The starting design is an antibody Fv, a heavy-chain and a light-chain variable domain, posed against a bacterial HEPN domain-containing protein. Nobody has tested any of this at the bench: every structure, and every effect on binding described here, came out of a structure prediction model. Numbering runs sequentially along each chain, not by an antibody scheme.

Target: MSGNEEFAREWLRKAGNDLITARQTLLLPDGPTDTVCFHAQQAVEKSLKGLLTYHGISFQKIHNLLVLLDLLLDSINDLVALREQFALLNGYSVEARYPGDYVEPTRNEAQEAVKVAEKVLEIAWEKMR

Starting design, heavy chain then light chain: VH: QVQLQESGAELVRPGASVKLSCKASGYTFTSLRMNWVKQRPGQGLEWIGNIYIDDGVTNYNQKFKDKATLTVDKSSNTAYIQLSSPTSEDSAVYYCTRRFNNTAYWGQGTTLTVSA VL: DIQLTQSPALMSASPGEKVTMTCSASSSVILLYWYQQKPRSSPKPWIYLADTLQSGVPARFSGSGSGTSYSLTISSMEAEDAATYYCQQTYFGLWTFGGGTKLELK

Structure prediction before any mutation:
Amino acid sequence: MSGNEEFAREWLRKAGNDLITARQTLLLPDGPTDTVCFHAQQAVEKSLKGLLTYHGISFQKIHNLLVLLDLLLDSINDLVALREQFALLNGYSVEARYPGDYVEPTRNEAQEAVKVAEKVLEIAWEKMR
Amino acid sequence: QVQLQESGAELVRPGASVKLSCKASGYTFTSLRMNWVKQRPGQGLEWIGNIYIDDGVTNYNQKFKDKATLTVDKSSNTAYIQLSSPTSEDSAVYYCTRRFNNTAYWGQGTTLTVSA
Amino acid sequence: DIQLTQSPALMSASPGEKVTMTCSASSSVILLYWYQQKPRSSPKPWIYLADTLQSGVPARFSGSGSGTSYSLTISSMEAEDAATYYCQQTYFGLWTFGGGTKLELK
Repeated sequence: MSGNEEFAREWLRKAGNDLITARQTLLLPDGPTDTVCFHAQQAVEKSLKGLLTYHGISFQKIHNLLVLLDLLLDSINDLVALREQFALLNGYSVEARYPGDYVEPTRNEAQEAVKVAEKVLEIAWEKMR
Repeated sequence: QVQLQESGAELVRPGASVKLSCKASGYTFTSLRMNWVKQRPGQGLEWIGNIYIDDGVTNYNQKFKDKATLTVDKSSNTAYIQLSSPTSEDSAVYYCTRRFNNTAYWGQGTTLTVSA
Repeated sequence: DIQLTQSPALMSASPGEKVTMTCSASSSVILLYWYQQKPRSSPKPWIYLADTLQSGVPARFSGSGSGTSYSLTISSMEAEDAATYYCQQTYFGLWTFGGGTKLELK
């Protein structure tokens, strides 16, 4: 296993931790849906960084999921269908700095964010087997 | 060192189908998306489309969807562009090019001349 | 489809002059790149991610912009900078080139 492959798998393990956190928080009856969505976004971001690392592509300090996706598309096509979901997830990466700057995600939105994160992580692991 | 080697110059008559090639070498990954770019004499660059070497999935500029057919031979890491029913408007330099790791690799270009 | 409009199409500059050329997009783009092309040569990657110079590009070059408005600047023109410059955008695997700005030495 090359160094790039091991670093890529480390990214996916960290993404898995974010996904676990999102799932557990979603199970709480009054759990914070913004926290669920944040960790779902983090899981996707780390999954994309894992794939970029696996392919030897530098992403520096990029956090925008659409930019990370477009960089990855130079090499693989597997996630292009999720671009609209990634655009929505980008909105979850930034906590509101002021009261009233955002509307808390619904539980349905949090569930969908988790489903997207699960799908992305599954695809990422499958690409690295 | 990644290198993109294109086929040699072509002179064709109108209507005669032509197929140009681009072979990638010095490449350590099998995943590769090859782009094709047209440049007429004294004109700008036009993106034609791209193709993934691994699975043959294509994307086309709508302008070229009825003119160009992109294919690959995965075993030889070679991408192809076939131009149907060429006219004088298809006389141009055709580049293959790939972006990877924040830079771009370009073939030397293949000059196609469609004689009137 | 996203269209890129480069301005001006043609410009001249004397050695030492500041040069600025622009690239405008019809809608927001994901990634923007610049290429330099000299006659009878393939385009060379010049600037990536709108503002980061490729290795070997002289420090007098800079790129800036976001959304729909981008520019390439040469702080002090040199003879070797005479070339045609193209911007290029990506949008989920689809590419567009601008029409080019031809920069001539005056």

The modelled binder sat across two kinds of surface. One was helical, with greasy residues (target L66, V67, L71, L73, V80) interspersed with the acids D70 and D74 and the base R83. The other was loop: G56, I57 and S58 on one side, I76 and N77 on the other. Heavy-chain R33 paired its charge with D74 and hydrogen-bonded to the backbone of L73. Heavy-chain Y52 lay over L73, S75, I76 and N77, and also hydrogen-bonded to L73's backbone. Heavy-chain F100 rested on I57, while N101 and N102 hydrogen-bonded to the backbone of S58. On the light chain, I30 and L31 covered L66, V67, D70 and L71. F92 lay against L66, L69, L73 and R83, T90 hydrogen-bonded to D70, and the backbones of F92 and G93 did the same.

The first step made three heavy-chain changes: F to W at position 29, V to R at position 57 and N to L at position 101. F29 had only a marginal contact with target H55, and V57 a similar one with N77; N101 held the backbone of S58. Together they were predicted to diminish binding greatly, so the starting design remained the current lead. The model could not settle on a reliable placement, so there are no new contacts to read. One plausible contributor is the nonpolar leucine replacing a polar side chain at 101.

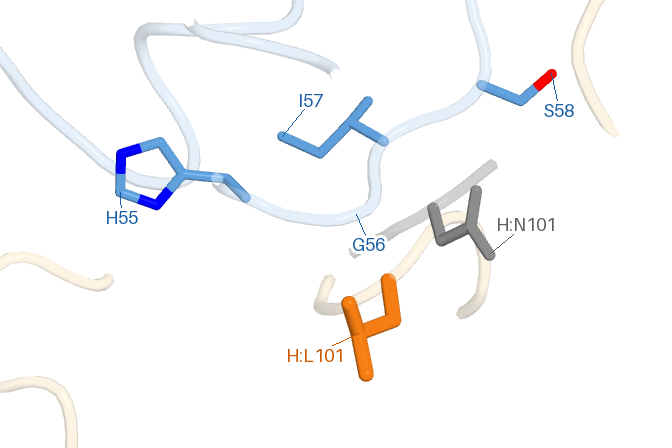
Heavy-chain N to L at position 101, old side chain gray and new one orange, near target residues H55, G56, I57 and S58 in blue. Each close-up shows one of several predicted models, with close polar atoms joined by dashes; the description keeps to bonds found in a majority of the models.

Next came heavy-chain Y to I at position 52, light-chain I to R at position 30 and light-chain Y to R at position 91. Y52 covered the L73 to N77 stretch, I30 sat on L66, V67 and D70, and Y91 grazed D70. This step, too, was predicted to diminish binding by a wide margin, and the current lead stayed put. Again no trustworthy pose emerged. A charged arginine facing greasy L66 and V67 may have been part of the trouble, though the three changes can't be separated.

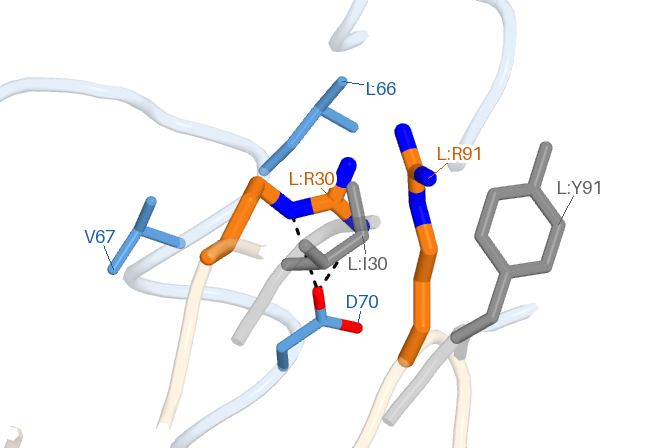
Light-chain I to R at position 30 and Y to R at position 91, with target residues L66, V67 and D70.

The third step was a single light-chain change, F to G at position 92. That phenylalanine packed on L66, L69, L73 and R83, and its backbone hydrogen-bonded to D70. Removing the side chain was predicted to boost binding, and the glycine version became the current lead. The backbone bond to D70 survived. Light-chain Y91 now packed on R83 and heavy-chain D55 hydrogen-bonded to N77, while T90 lost its bond to D70. Perhaps the bulky ring had been crowding its neighbors.

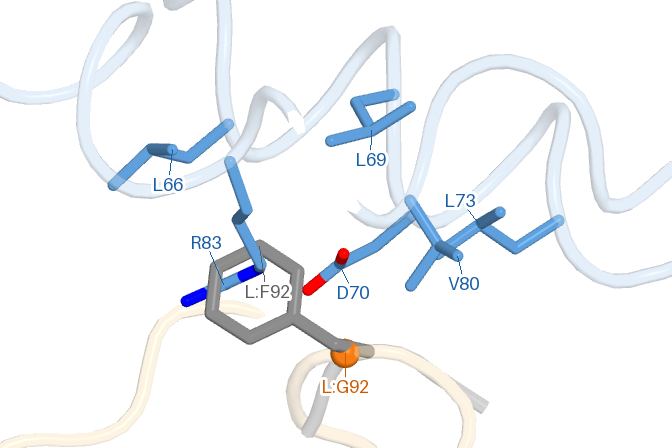
Light-chain F to G at position 92, with target residues L66, L69, D70, L73, V80 and R83.

On that background, step four combined heavy-chain N to D at position 102, light-chain I to L at position 30 and light-chain T to R at position 90. N102 lightly touched S58 and L71, I30 packed on L66 and V67, and T90 brushed D70. The set was predicted to diminish binding, so none of it was kept. Yet R90 gained a good deal: a salt bridge with D74, a hydrogen bond to D70's backbone and packing on L71. L30 kept the old greasy contacts, D102 still touched S58 slightly, and heavy-chain F100 came off I57. The contacts don't show which change was costly.

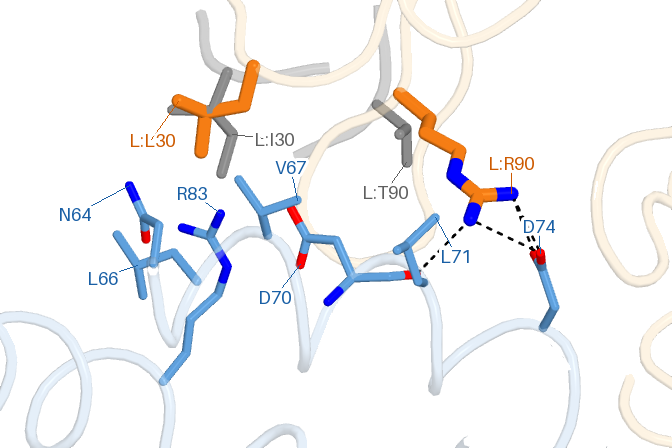
Light-chain I to L at position 30 and T to R at position 90, with target residues N64, L66, V67, D70, L71, D74 and R83.

Step five tried heavy-chain N to F at position 101, light-chain Y to F at position 91 and light-chain G to T at position 92. N101 was bonded to S58's backbone, Y91 both packed on and hydrogen-bonded to R83, and G92's backbone held D70. A large predicted loss of binding followed, and the current lead was unchanged. The model offered no dependable pose. Two of the swaps put a nonpolar side chain where a polar group had been hydrogen-bonding, which may have hurt.

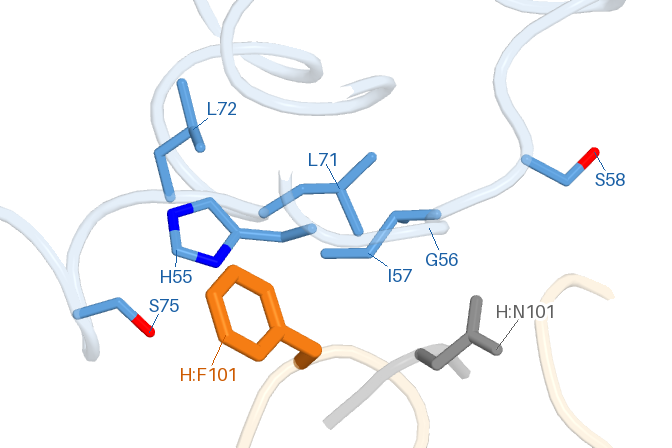
Heavy-chain N to F at position 101, with target residues H55, G56, I57, S58, L71, L72 and S75.

Step six paired heavy-chain Y to L at position 52 and F to V at position 100 with light-chain Y to P at position 33. Y52 spanned L73 to N77, F100 sat on I57, and Y33 grazed L71. Binding was predicted to diminish greatly, and the current lead held. The binder moved to a different pose in which none of the three new residues kept a stable contact, and R33's salt bridge and N101's bond to S58 were lost as well. Trading two aromatic rings for smaller aliphatic groups on the heavy chain may have loosened its grip.

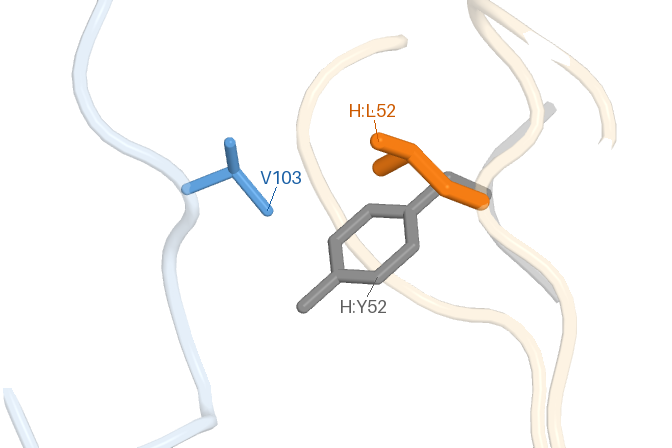
Heavy-chain Y to L at position 52, with the old binder laid onto the new pose, near target residue V103.

For step seven the changes were heavy-chain L to K at position 32, heavy-chain F to L at position 100 and light-chain L to F at position 31. L32 lightly touched D74 and S75, F100 covered I57, and L31 packed on D70 and L71. The trio was predicted to diminish binding strongly and was dropped. K32 did gain a backbone-to-backbone hydrogen bond with D74 and packing on S75, and F31 reached L66, V67 and D70. But L100 no longer covered I57, and D55 let go of N77. The loss of the ring at 100 is a reasonable suspect, not a proven one.

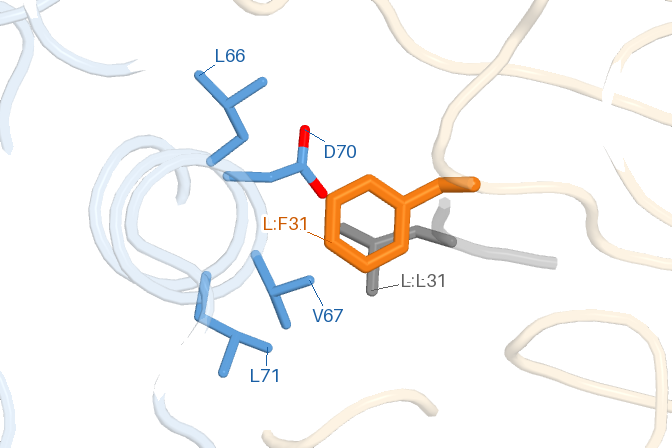
Light-chain L to F at position 31, with target residues L66, V67, D70 and L71.

Step eight took heavy-chain R to T at position 33, light-chain I to V at position 30 and light-chain L to W at position 31. R33 had the salt bridge with D74 and the bond to L73's backbone; I30 packed on L66 and V67, L31 on D70 and L71. Predicted binding fell sharply, so the current lead stood. T33 still packed on D74 and bonded to its backbone, V30 kept only V67, and W31 kept only L71. Threonine has no charge to pair with D74, which probably mattered.

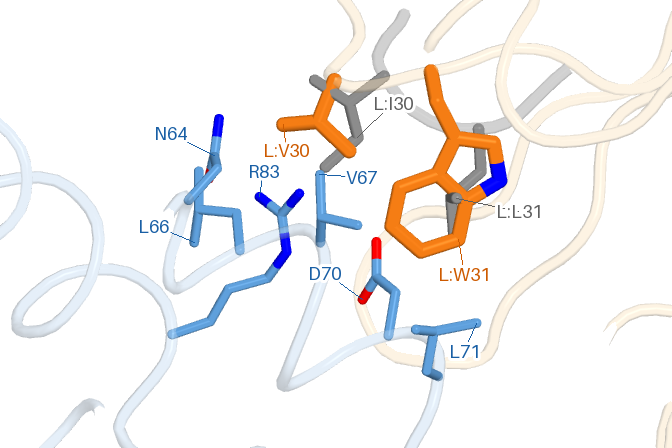
Light-chain L to W at position 31 and I to V at position 30, with target residues N64, L66, V67, D70, L71 and R83.

In step nine all three changes were on the heavy chain: S to P at position 31, L to G at position 32 and Y to R at position 52. S31 packed on S75, L32 lightly touched D74 and S75, and Y52 made its usual broad contact from L73 to N77. The combination was predicted to diminish binding severely, and the current lead carried on. No believable pose came back. Arginine lacks the aromatic ring that covered this patch, which may be one reason among several.

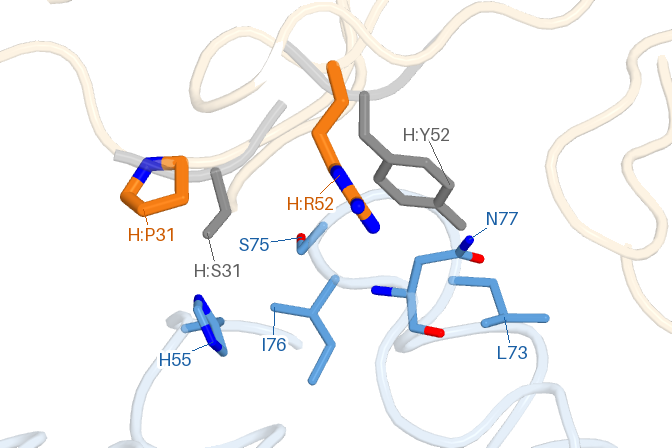
Heavy-chain Y to R at position 52 and S to P at position 31, with target residues H55, L73, S75, I76 and N77.

Step ten joined heavy-chain V to E at position 57 and R to A at position 98 with light-chain I to P at position 30. V57 grazed N77, R98 grazed S75, and I30 packed on L66 and V67. The outcome was a predicted drop in binding, plain but not drastic, and the current lead was retained. E57 still just grazed N77, A98 touched nothing lasting, and P30 held V67 but not L66. F100 also left I57, despite new packing by R33, R99 and light-chain L31. Less greasy coverage is a fair guess at the cause.

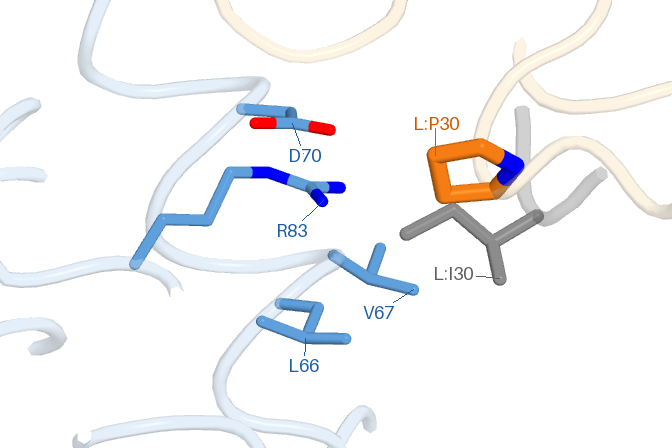
Light-chain I to P at position 30, with target residues L66, V67, D70 and R83.

Step eleven was heavy-chain N to D at position 102, alone. In the current lead that asparagine touched S58 and L71 lightly. This one change was predicted to diminish binding greatly, and it was not adopted. D102 lost steady contact with the target, and R33's salt bridge, D55's bond to N77 and F100's packing on I57 all went with it. The swap adds a negative charge at nearly the same size, so charge is the likely culprit, though the contacts don't show how it acts.

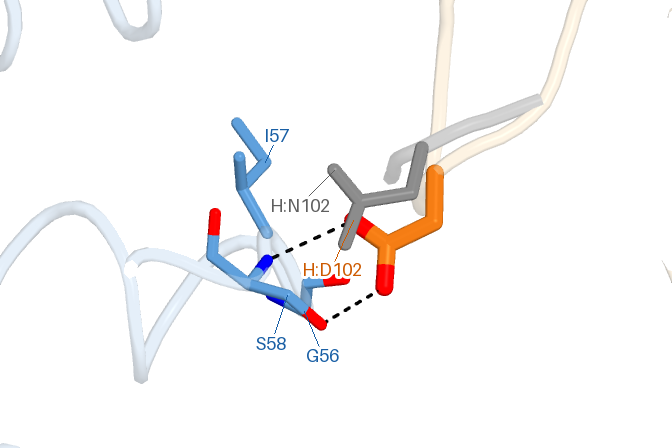
Heavy-chain N to D at position 102, with the old binder laid onto the new pose, near target residues G56, I57 and S58.

Step twelve brought heavy-chain Y to F at position 52, light-chain Y to F at position 91 and light-chain G to L at position 92. Y52 packed from L73 to N77 and bonded to L73's backbone, Y91 packed on and bonded to R83, and G92's backbone held D70. Binding was predicted to diminish greatly, leaving the current lead in place. F52 kept S75 and I76, F91 kept its packing but not its hydrogen bond, and L92 had only glancing contacts and no bond to D70. R33's salt bridge also vanished. Side-chain bulk at 92 may again have been unwelcome.

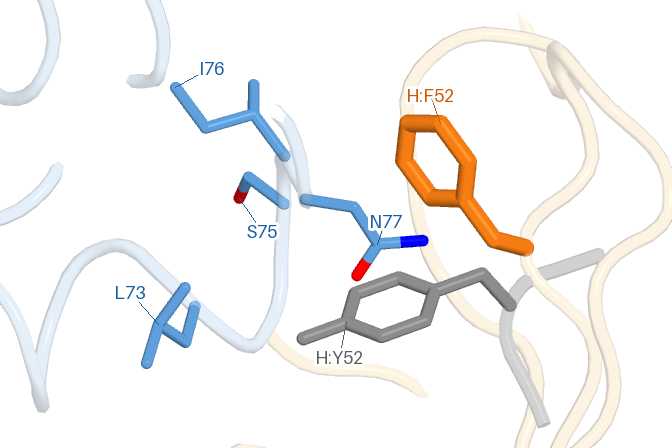
Heavy-chain Y to F at position 52, with target residues L73, S75, I76 and N77.

Step thirteen changed heavy-chain R to H at position 99, heavy-chain N to Q at position 101 and light-chain I to Q at position 30. R99 grazed D74, N101 bonded to S58's backbone, and I30 packed on L66 and V67. The model expected binding to stay about the same, and the current lead was not replaced. H99 packed on D74, Q101 swapped its S58 bond for packing on G56, and Q30 held on to V67. N102 picked up I57 and S58 as F100 left I57. Gains and losses seem to have roughly cancelled.

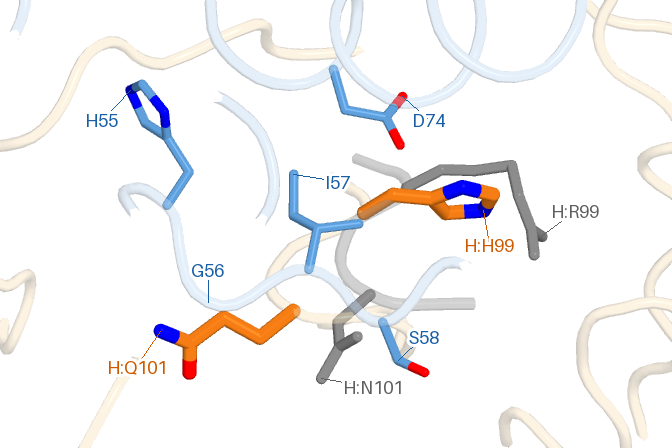
Heavy-chain N to Q at position 101 and R to H at position 99, with target residues H55, G56, I57, S58 and D74.

Step fourteen was light-chain G to L at position 93 by itself; that glycine barely met L73. It was predicted to diminish binding, so the current lead was kept. L93 did pack on L73 and V80, a sensible greasy match. Meanwhile heavy-chain R33 gave up its salt bridge with D74 and bonded instead to N77 and the backbone of I76. Losing that charge pairing may have outweighed the new packing.

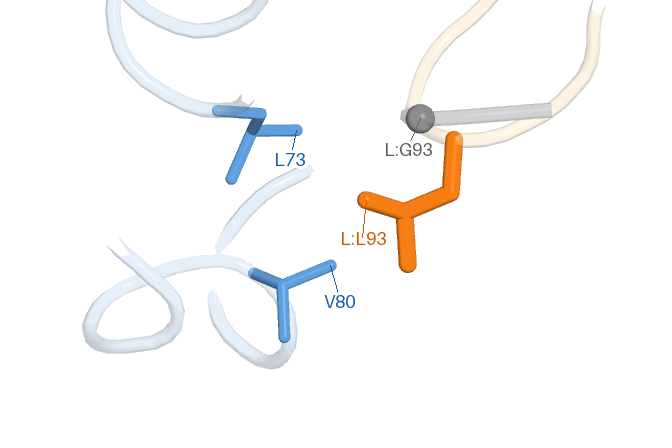
Light-chain G to L at position 93, with target residues L73 and V80.

Step fifteen put together heavy-chain R to N at position 33, light-chain I to F at position 30 and light-chain L to F at position 31. R33 was paired with D74 and bonded to L73's backbone; I30 and L31 covered L66, V67, D70 and L71. A large predicted drop in binding ruled the set out. N33 kept the bond to L73's backbone and the packing on D74, and both phenylalanines kept the greasy contacts. What disappeared was the salt bridge, since asparagine is uncharged, and that is the likeliest reason.

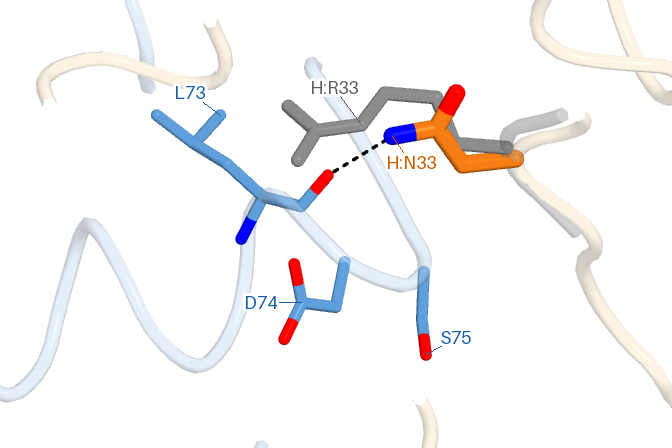
Heavy-chain R to N at position 33, with target residues L73, D74 and S75.

Step sixteen combined heavy-chain Y to F at position 52, light-chain T to R at position 90 and light-chain G to L at position 93. Y52 packed from L73 to N77 and bonded to L73's backbone, T90 brushed D70, and G93 barely met L73. The trio was predicted to boost binding and became the current lead. F52 stayed on S75, I76 and N77, R90 formed a salt bridge with D74 and bonded to D70's backbone, and L93 packed on L73 and V80. R33 again lost its salt bridge, but this time R90 supplied a positive charge for D74, which may be why L93 was tolerated here.

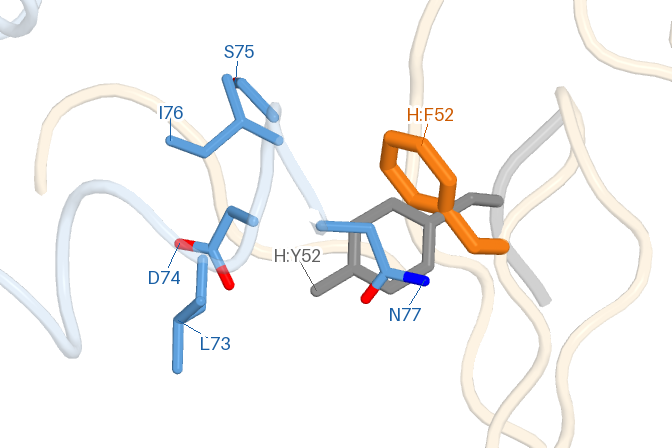
Heavy-chain Y to F at position 52, with target residues L73, D74, S75, I76 and N77.

That version ended as the best overall, with a large predicted improvement over the starting design. It carries four changes: light-chain F92G, T90R and G93L, and heavy-chain Y52F.

Best design, heavy chain then light chain: VH: QVQLQESGAELVRPGASVKLSCKASGYTFTSLRMNWVKQRPGQGLEWIGNIFIDDGVTNYNQKFKDKATLTVDKSSNTAYIQLSSPTSEDSAVYYCTRRFNNTAYWGQGTTLTVSA VL: DIQLTQSPALMSASPGEKVTMTCSASSSVILLYWYQQKPRSSPKPWIYLADTLQSGVPARFSGSGSGTSYSLTISSMEAEDAATYYCQQRYGLLWTFGGGTKLELK

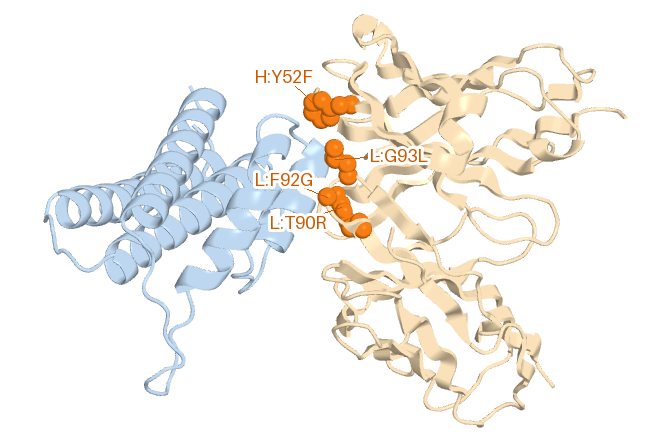
The whole final complex, target pale blue and binder pale orange, with the side chains that differ from the start shown as orange spheres.

So what does this target want? The predictions favor a positive charge for D74. Heavy-chain R33 belongs in place, since both uncharged replacements came with large losses, and light-chain R90 looks useful, though it also appeared in a losing set. At heavy-chain 52 they favor an aromatic ring over S75, I76 and N77; isoleucine, leucine and arginine all sat in failing sets, while phenylalanine appeared in one failure and one success.

Around the 56 to 58 loop, keep F100 over I57 and a polar residue at 101. Keep N102 as well, because aspartate there was harmful on its own. On the light chain, greasy residues at 30 and 31 suit L66, V67 and L71, but glutamine at 30 was tolerated in one mixed set, so that rule is soft. Y91 is worth keeping for R83. Glycine at 92 is the clearest gain, as it was tested alone, and larger side chains there are best avoided. Leucine at 93 fits L73 and V80, but it was predicted to help only alongside R90 and F52, so treat those three as a package.